Shaping a nanobody against a DUF2383 domain-containing protein

A tyrosine at the end of a helix is the landmark of this site, which lies on a DUF2383 domain-containing protein from Salinimicrobium. The binder is a nanobody. Every structure and binding effect discussed here is computed, and none is measured.

The target sequence: MNHSKIRERSLRQLLEDNFKVARHCRKIAEHVIDASLKYYFQNIASRRSQFAMEIAEEISYYGGKEPYMSSSSYDRNRMETGIDDQAAAIKKALKIHKESLQSYQDALCRIHEGSCREILLRHKAFIENAIFELKSIKTLLKYVPTNTRNSSKERAI

The starting nanobody: QVQLVESGGGLVQAGGSLRLSCAASGANEGFYSFTWFRQAPGKEREFVAAVLLNSSFKTYLPSVKGRFTISRDNAKNTVYLQMSSLKPEDTAVYYCGGGDPDKEEDDDLGGYWGQGTQVTVSS

Folding the sequences together gives this model.
């Protein structure tokens, strides 16, 4: 397979991955209660959507055409409903970011030069920082009591 | 190594205010958050508030939320805890700490701590 086809395949995979990460982070932001976490995930979702658009422009620059680049696979998401558990949301976000980092590392092993490589390196640095931030948030949330225990609608007999 | 120095403690009447400062110096590799803890005599150390070094994420102990505000000044490598509506139960030594998320010992902040500053709230 020639280098142009390998590059395009790698970029298309990263495009899809960035949309997936953005959708997951946006969904997390919709369901977490803490305003600081909500804002954090909104920012991540926005930045990852921007990454997808930058990759789409690189695909077009190299002569690729994608009339359906903006197609959203419509997901009637009945299985993964909102989670009020902030710890579970952080764990999921950390997992998807680590998978995304691996995808960028794999692409960079195949793309050795050019403007698209510079763009991917900038994206990778952002993702690496986000992984450290998510680890920090995970640790800090362990120290915050998770509730006002809602225990006590009990009836004396 | 990061060194943390707290200041701003003192004696204050109930309902009053204090502003604590925590100045960080030294290399900050492996240091991603500022955290305030407090310890009253005979009690275990209690988390109060935290802020990330490079983002706007913050979190608070529920009993101080709305009364205490954590903030940071990155130019000065300093974090602040503005305490308002102080109560006698806020009396404690307040410690500033830093977190290292790659130290996977969940029972430990895995970080750096200052020497503490005394806050005493009289009725």
């Amino acid at each position: 397979m020639n280098h142009s086809k390998i590059r395009e395949r790698s970029l298309r995979q990263l495009l899809e991955d960035n949309f997936k990460v953005a959708r997951h982070c946006r969904k997390i932001a919709e369901h977490v209660i803490d305003a600081s976490l909500k804002y954090y995930f909104q920012n991540i979702a926005s930045r990852r959507s921007q990454f997808a658009m930058e990759i789409a422009e690189e695909i077009s620059y190299y002569g690729g055409k994608e009339p359906y680049m903006s197609s959203s696979s419509y997901d009637r998401n009945r299985m993964e409903t909102g989670i009020d558990d902030q710890a579970a949301a952080i764990k999921k976000a950390l997992k998807i970011h680590k998978e995304s980092l691996q995808s960028y590392q794999d692409a960079l092993c195949r793309i050795h030069e050019g403007s698209c490589r510079e763009i991917l390196l900038r994206h990778k640095a952002f993702i690496e920082n986000a992984i450290f931030e998510l680890k920090s948030i995970k640790t800090l949330l362990k120290y915050v009591p998770t509730n006002t225990r809602n225990s006590s609608k009990e009836r004396a007999i | 190594q990061v060194q943390l120095v707290e200041s701003g403690g003192g004696l204050v009447q109930a309902g009053g205010s204090l502003r604590l400062s925590c100045a960080a110096s030294g290399a900050n590799e492996g240091f991603y958050s500022f955290t305030w803890f407090r310890q009253a005599p005979g009690k275990e150390r209690e988390f109060v508030a935290a802020v990330l070094l490079n983002s706007s994420f913050k979190t608070y102990l529920p009993s101080v939320k709305g009364r205490f505000t954590i903030s940071r000044d990155n130019a000065k490598n300093t974090v602040y805890l503005q305490m308002s509506s102080l109560k006698p139960e806020d009396t404690a030594v307040y410690y500033c700490g830093g977190g290292d998320p790659d130290k996977e010992e969940d029972d430990d902040l895995g970080g750096y701590w200052g020497q503490g500053t005394q806050v005493t709230v009289s009725s």

Numbering runs sequentially along each chain, without an antibody scheme. At the start, that tyrosine, the target's Tyr143, meets the binder's Phe37, Phe47 and Leu109. The binder's CDR2 loop lies against the target's Ser36, Leu37, Tyr40, Glu133, Ile137 and Leu140, while CDR1 reaches Phe132 and CDR3 reaches Lys135. Every replacement is made in the binder, and each variant is compared with the reference, the best design so far.

1. Is predicted binding preserved with serine in place of Gly111? No, it is reduced. This CDR3 glycine has no lasting contact with the target, and serine only grazes the target's Tyr143. The pose moves, however, and the binder's Thr59, Pro62 and Leu109 lose the target's Val144, Pro145 and Tyr143, respectively. Glycine may allow a backbone shape that serine disfavors.

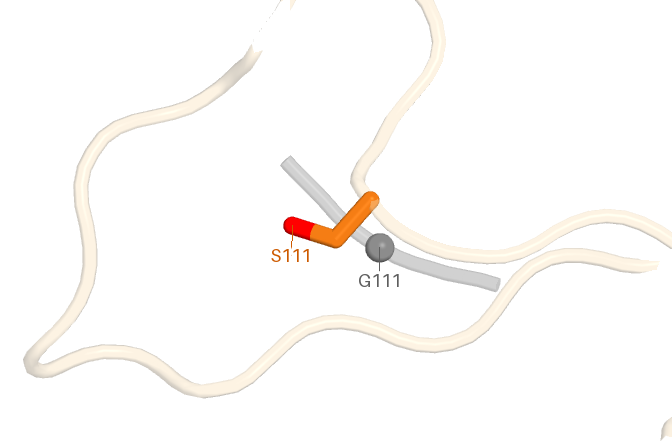
Serine in place of Gly111, with the old binder laid onto the new pose; close-ups show old side chains gray, new ones orange and target residues blue, though none is near enough here. The close-ups each come from a single predicted structure, whose polar contacts are dashed; the discussion ignores those that don't recur across predictions.

2. What does methionine in place of Phe57 do to predicted affinity? It lowers it sharply. The phenylalanine rests against the target's Ser36, Leu37 and Ile137, whereas the variant cannot be placed on the target with confidence. Methionine is hydrophobic too, but its flexible, unbranched chain may fill this patch less snugly.

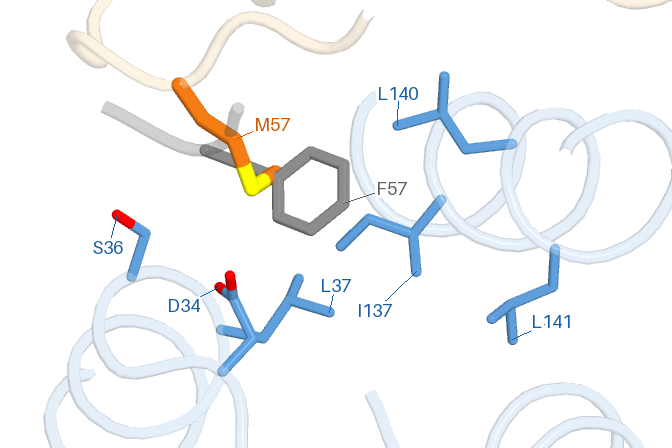
Methionine in place of Phe57, with the target's Ser36, Leu37, Ile137 and Leu140.

3. Do phenylalanine in place of Leu52 and aspartate in place of Glu105 give better predicted affinity than the reference has? No, far poorer. The leucine lies against the target's Glu133 and Ile137, and the glutamate has no stable partner. No reliable complex emerges for the variant, so we cannot tell which replacement is responsible.

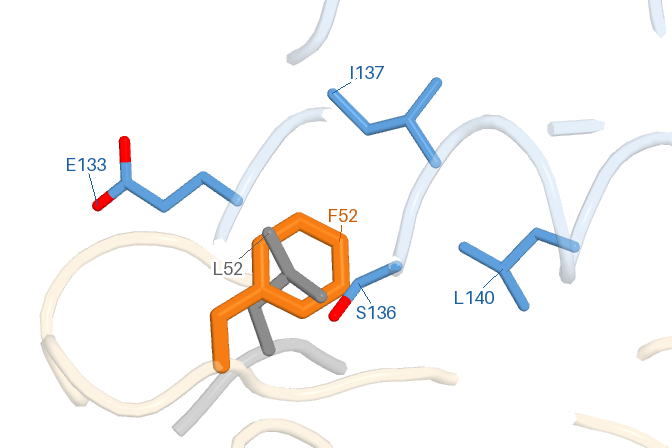
Phenylalanine in place of Leu52, with the target's Glu133, Ser136, Ile137 and Leu140.

4. Suppose we put glutamate in place of Asn54: is binding predicted to drop? Yes, it drops. Both side chains only brush the target's Glu133, so the contacts alone explain little. A reasonable inference is repulsion, since a neutral amide gives way to a negative charge beside another one.

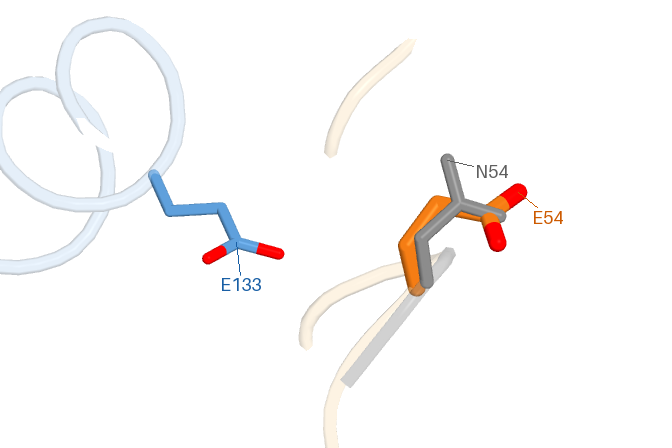
Glutamate in place of Asn54, with the target's Glu133.

5. Is glutamine in place of Phe57 predicted to be enhancing, neutral or detrimental? Strongly detrimental. The ring's contacts with the target's Ser36, Leu37 and Ile137 give way to a complex too uncertain to read. A polar amide is probably a poor partner for the hydrocarbon side chains of leucine and isoleucine.

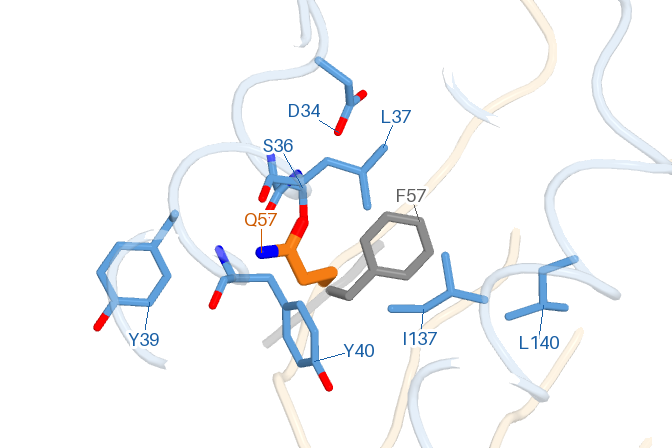
Glutamine in place of Phe57, laid onto the earlier pose, with the target's Ser36, Leu37, Tyr40 and Ile137.

6. Does threonine in place of Ser33 impair predicted binding? Yes, it does. Threonine presses against the target's Leu140, which serine only skims, and the binder's Ser56 gains a hydrogen bond to the target's Glu133. But the binder's Thr59 and Pro62 let go of the target's Val144 and Pro145. The local gain seems to cost more elsewhere.

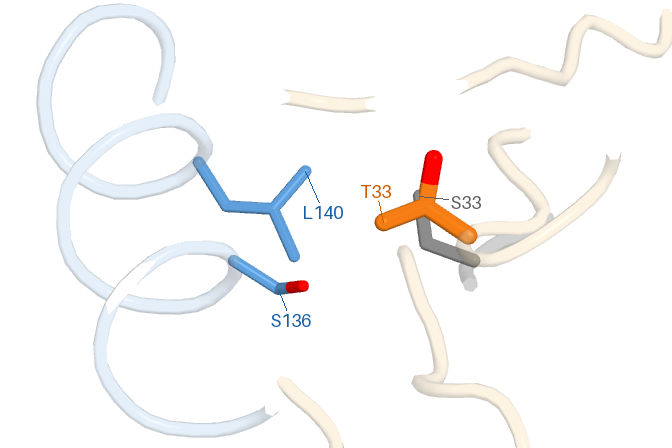
Threonine in place of Ser33, with the target's Ser136 and Leu140.

7. Is predicted binding preserved with methionine in place of Thr35, valine in place of Ala50 and isoleucine in place of Phe57? No, it is reduced. Methionine reaches the target's Thr139 and Leu140, but valine has less contact with Leu140 than alanine does. Isoleucine keeps the target's Ser36 and trades Leu37 and Ile137 for Tyr40. The pose shifts, and binder positions 59, 61 and 62 lose the target's Val144 and Pro145. No single replacement can be blamed.

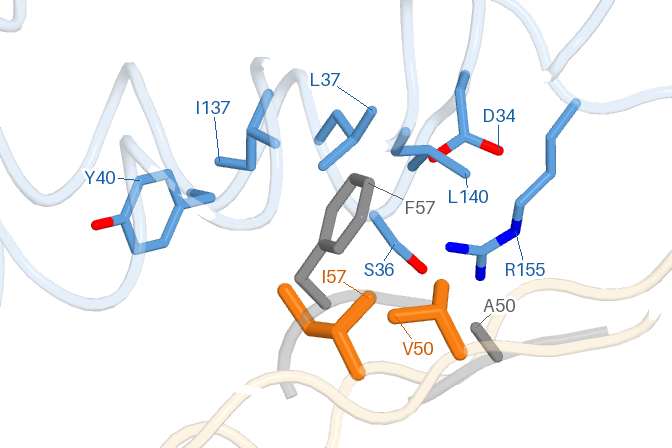
Isoleucine in place of Phe57 and valine in place of Ala50, with the target's Ser36, Leu37, Tyr40, Ile137 and Leu140.

8. What do valine in place of Ser56, leucine in place of Lys58 and lysine in place of Pro101 do to predicted affinity? They lower it. Valine settles against the target's Ser36, Tyr39 and Tyr40, and leucine retains the backbone hydrogen bond to Ser36. Position 101 moves from the target's Lys135 to Phe132, and the binder's Asp102 loses its salt bridge with Lys135. The new positive charge may disturb that pairing, though it is not tested alone.

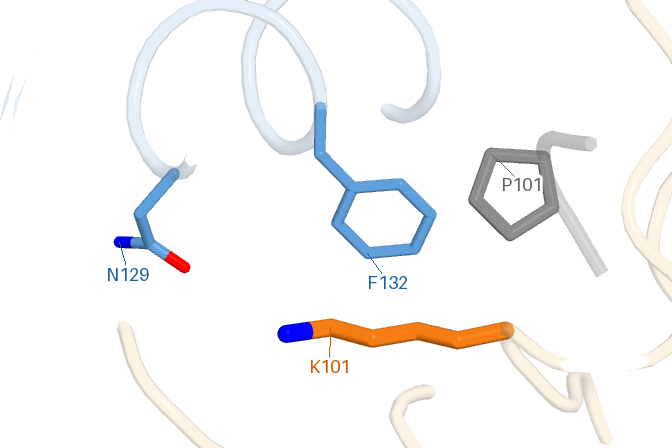
Lysine in place of Pro101, with the old binder laid onto the new pose, beside the target's Asn129 and Phe132.

9. Do valine in place of Asn54, valine in place of Asp108 and proline in place of Leu109 give better predicted affinity than the reference has? Yes, better, and this variant becomes the reference. Val54 lightly touches the target's Asn129 and Glu133, and Val108, like the aspartate, only grazes Tyr143. Proline keeps the target's Tyr143 and adds Thr139, perhaps also stiffening CDR3. The binder's Ser55 gains hydrogen bonds to the target's Glu133, and its Pro101 gains the target's Phe132. The credit belongs to the three together.

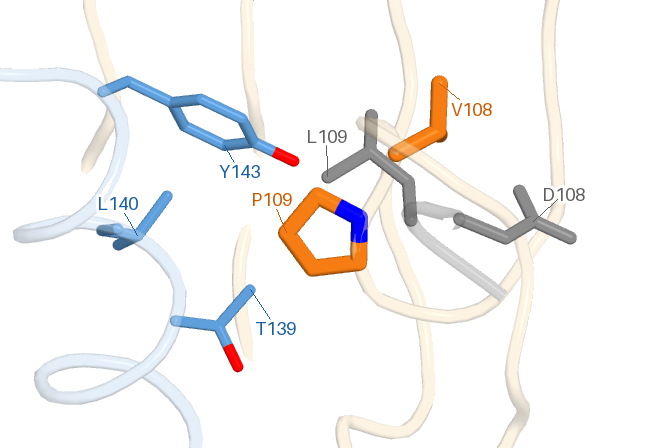
Proline in place of Leu109 and valine in place of Asp108, with the old binder laid onto the new pose, beside the target's Thr139, Leu140 and Tyr143.

10. Suppose we put leucine in place of Phe57 and serine in place of Gly111: is binding predicted to drop? Yes, steeply. Leucine keeps the target's Ser36, Leu37 and Ile137 and adds Tyr40, while serine finds no lasting partner. The binder's Lys58 loses its backbone hydrogen bond to the target's Ser36, but its Lys65 gains a salt bridge to the target's Asp34. These contacts hardly explain so large a fall. The serine is a suspect, given variant 1.

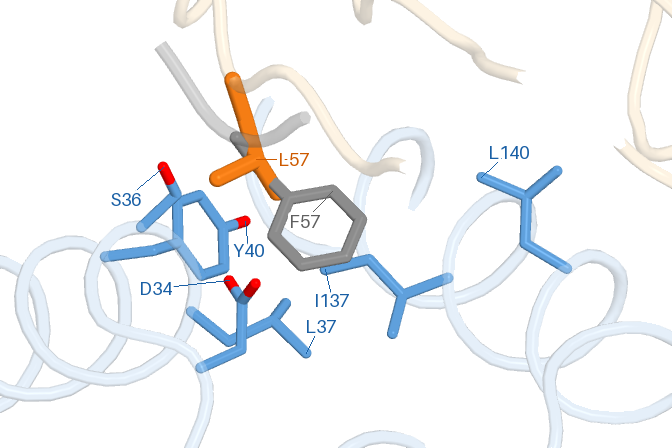
Leucine in place of Phe57, with the target's Ser36, Leu37, Tyr40 and Ile137.

11. Are phenylalanine in place of Leu52 and threonine in place of Lys58 predicted to be enhancing, neutral or detrimental? Enhancing, and the pair enters the reference. The larger ring keeps the target's Glu133 and Ile137 and extends to Ser136 and Leu140. As the pose shifts, the binder's Phe37 and Phe47 also reach the target's Leu140. This hydrophobic contact may outweigh the loss of position 58's hydrogen bond to the target's Ser36 and Asp102's salt bridge to the target's Lys135. Variant 3 carries the same phenylalanine, so the accompanying changes appear to matter.

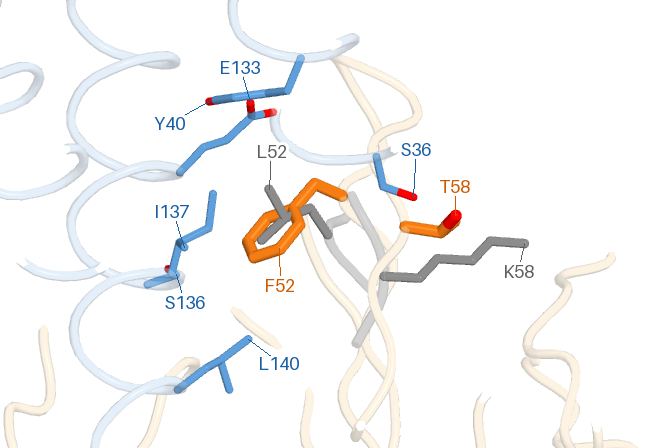
Phenylalanine in place of Leu52 and threonine in place of Lys58, with the target's Ser36, Glu133, Ser136, Ile137 and Leu140.

12. Do glycine in place of Ser55 and serine in place of Asp106 impair predicted binding? Yes, severely. Ser55 sits against the target's Tyr40 and hydrogen-bonds to Glu133, while Asp106 only skims the target's Thr139 and Lys142. The variant has no dependable pose. Losing the hydroxyl at 55 is the likelier cause, although the pair is not separated.

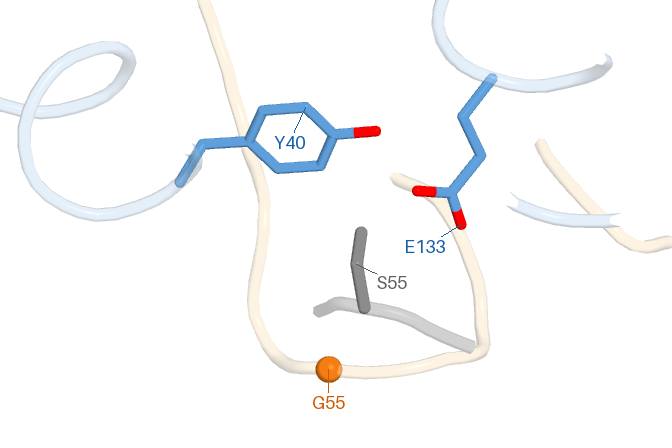
Glycine in place of Ser55, laid onto the earlier pose, with the target's Tyr40 and Glu133.

13. Is predicted binding preserved with glutamine in place of Ser33 and leucine in place of Ser55? No, it is greatly reduced. In the reference, Ser33 meets the target's Phe132, and Ser55 meets Tyr40 and Glu133; the variant cannot be docked convincingly. Either larger side chain could crowd the interface, and leucine has no hydroxyl to offer the glutamate.

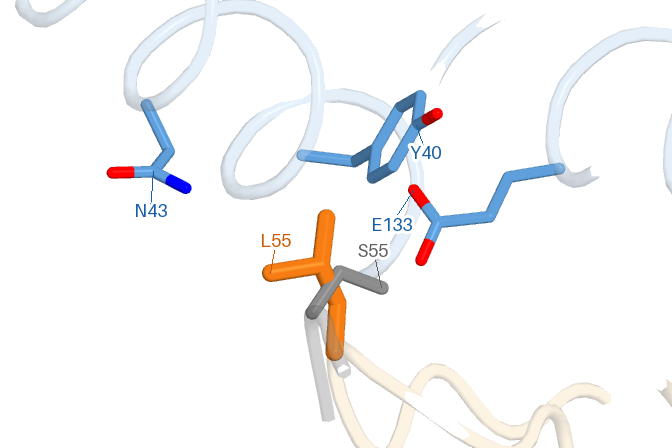
Leucine in place of Ser55, with the target's Tyr40, Asn43 and Glu133.

14. What does glutamine alone in place of Ser55 do to predicted affinity? It lowers it drastically, leaving no trustworthy pose. Glutamine can donate hydrogen bonds, so polarity by itself seems insufficient. The space between the target's Tyr40 and Glu133 probably calls for a donor as short as serine.

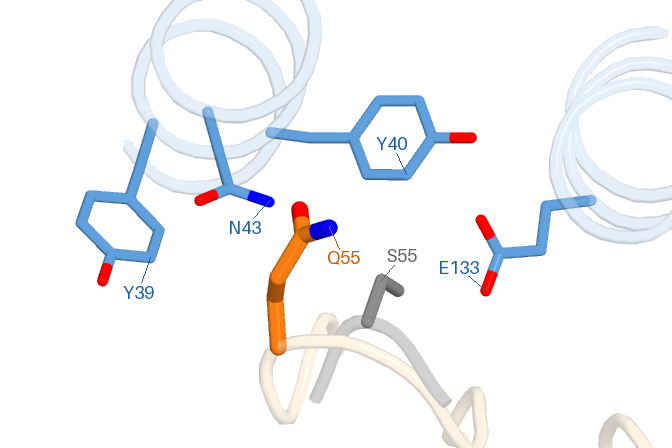
Glutamine in place of Ser55, with the target's Tyr39, Tyr40, Asn43 and Glu133.

15. Do threonine in place of Val54 and asparagine in place of Phe57 give better predicted affinity than the reference has? No, much poorer. Valine now rests on the target's Asn129, and phenylalanine on Ser36, Leu37, Tyr40 and Ile137. With both positions made polar, the placement becomes uncertain. The asparagine recalls the amide of variant 5, but threonine may contribute too.

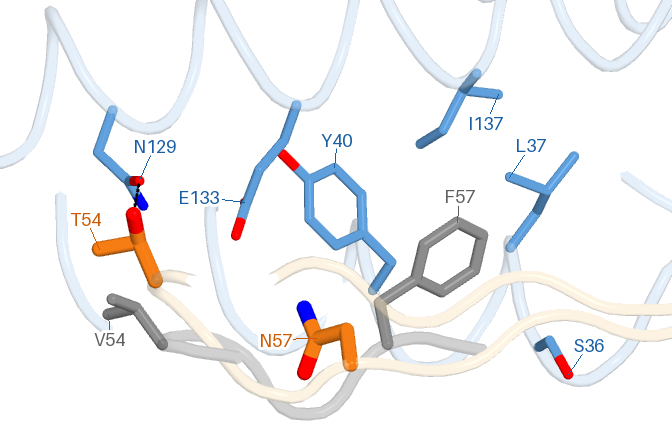
Asparagine in place of Phe57 and threonine in place of Val54, with the target's Leu37, Tyr40, Asn129 and Ile137.

16. Suppose we put leucine alone in place of Phe57: is binding predicted to drop? No, it is predicted to rise, and leucine joins the reference. It keeps the ring's contacts with the target's Ser36, Leu37, Tyr40 and Ile137, and the binder's Thr59 gains the target's Ile157. A compact, branched hydrocarbon seems to suit this patch. Unlike variant 10, this one has Gly111, Phe52 and Thr58, any of which could explain the contrast.

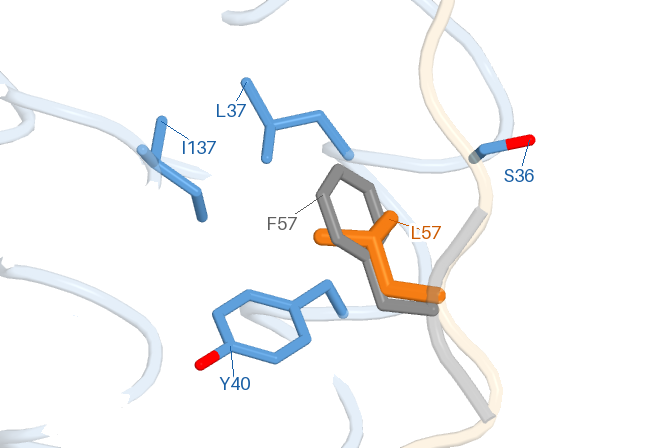
Leucine in place of Phe57, with the target's Ser36, Leu37, Tyr40 and Ile137.

17. Is aspartate in place of Lys103 predicted to be enhancing, neutral or detrimental? Strongly detrimental. The lysine has no regular partner, and aspartate forms a salt bridge with the target's Lys138. Yet the pose moves, and despite new hydrogen bonds elsewhere, the binder's Ser33, Leu57 and Leu61 lose the target's Phe132, Ile137 and Val144, respectively. The charge pair may draw the binder away from a better fit.

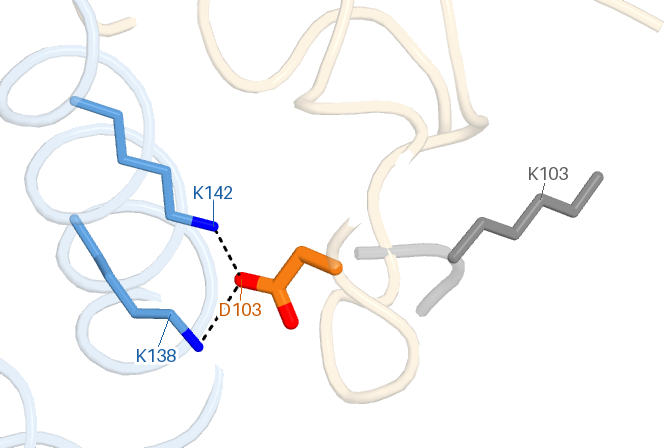
Aspartate in place of Lys103, with the old binder laid onto the new pose, beside the target's Lys138 and Lys142.

18. Do leucine in place of Tyr32 and leucine in place of Gly99 impair predicted binding? No, it stays about level, and the reference is unchanged. Leu32 holds the target's Phe132, as tyrosine does. Where glycine only brushes Phe132, Leu99 reaches the target's Ser136, Thr139 and Leu140, and the binder's Asp102 regains its salt bridge to the target's Lys135. Why these added contacts bring no net gain is unclear.

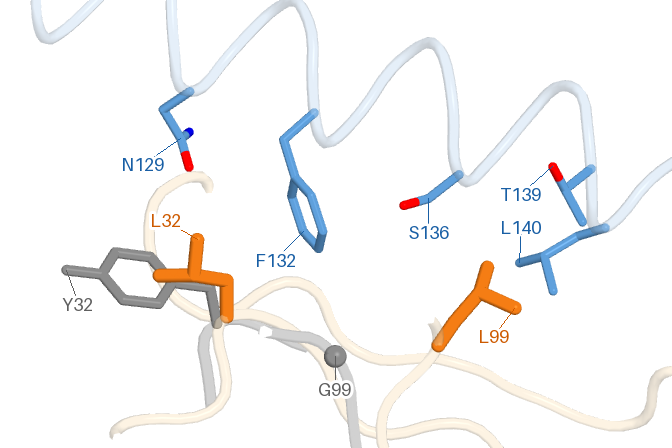
Leucine in place of both Gly99 and Tyr32, with the target's Phe132, Ser136, Thr139 and Leu140.

The best design overall is variant 16, which carries Phe52, Val54, Leu57, Thr58, Val108 and Pro109. It is predicted to bind far better than the start, with a confidently modelled interface.

Its sequence: QVQLVESGGGLVQAGGSLRLSCAASGANEGFYSFTWFRQAPGKEREFVAAVFLVSSLTTYLPSVKGRFTISRDNAKNTVYLQMSSLKPEDTAVYYCGGGDPDKEEDDVPGGYWGQGTQVTVSS

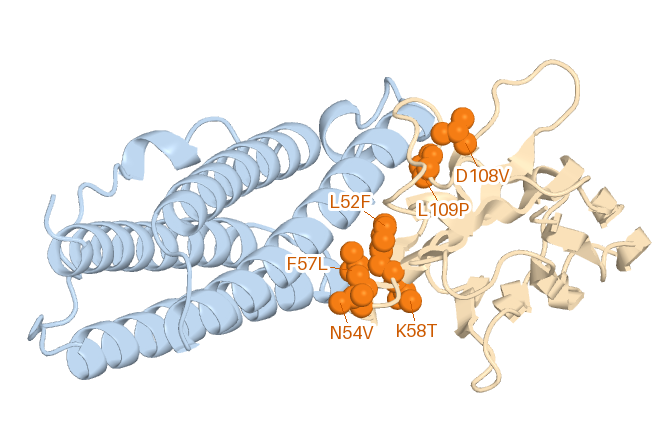
The whole final complex, with the target pale blue, the binder pale orange and side chains that differ from the start as orange spheres.

So what does this target want? The predictions favor hydrophobic cover along its helices. At binder position 57 they favor leucine against the target's Leu37, Tyr40 and Ile137, with phenylalanine also workable. Phenylalanine at 52 covers the target's Glu133, Ser136 and Ile137, although it succeeds only in a design that also has Thr58. Position 55 needs a small hydrogen-bond donor, serine, for the target's Glu133, with uncharged valine next door at 54.

The binder's Phe37, Phe47 and Pro109 gather around the target's Leu140, with the two rings also holding Tyr143. Its Tyr32, Ser33 and Pro101 cover the target's Phe132. At the edge, its Leu61 meets the target's Val144, and its Lys65 pairs with the target's Asp34.

The predictions disfavor methionine or amides at 57, larger side chains or glycine at 55, glutamate at 54, aspartate at 103, threonine at 33 and serine at 111. Above all, they disfavor buying a new contact at the cost of the hydrophobic fit already in place.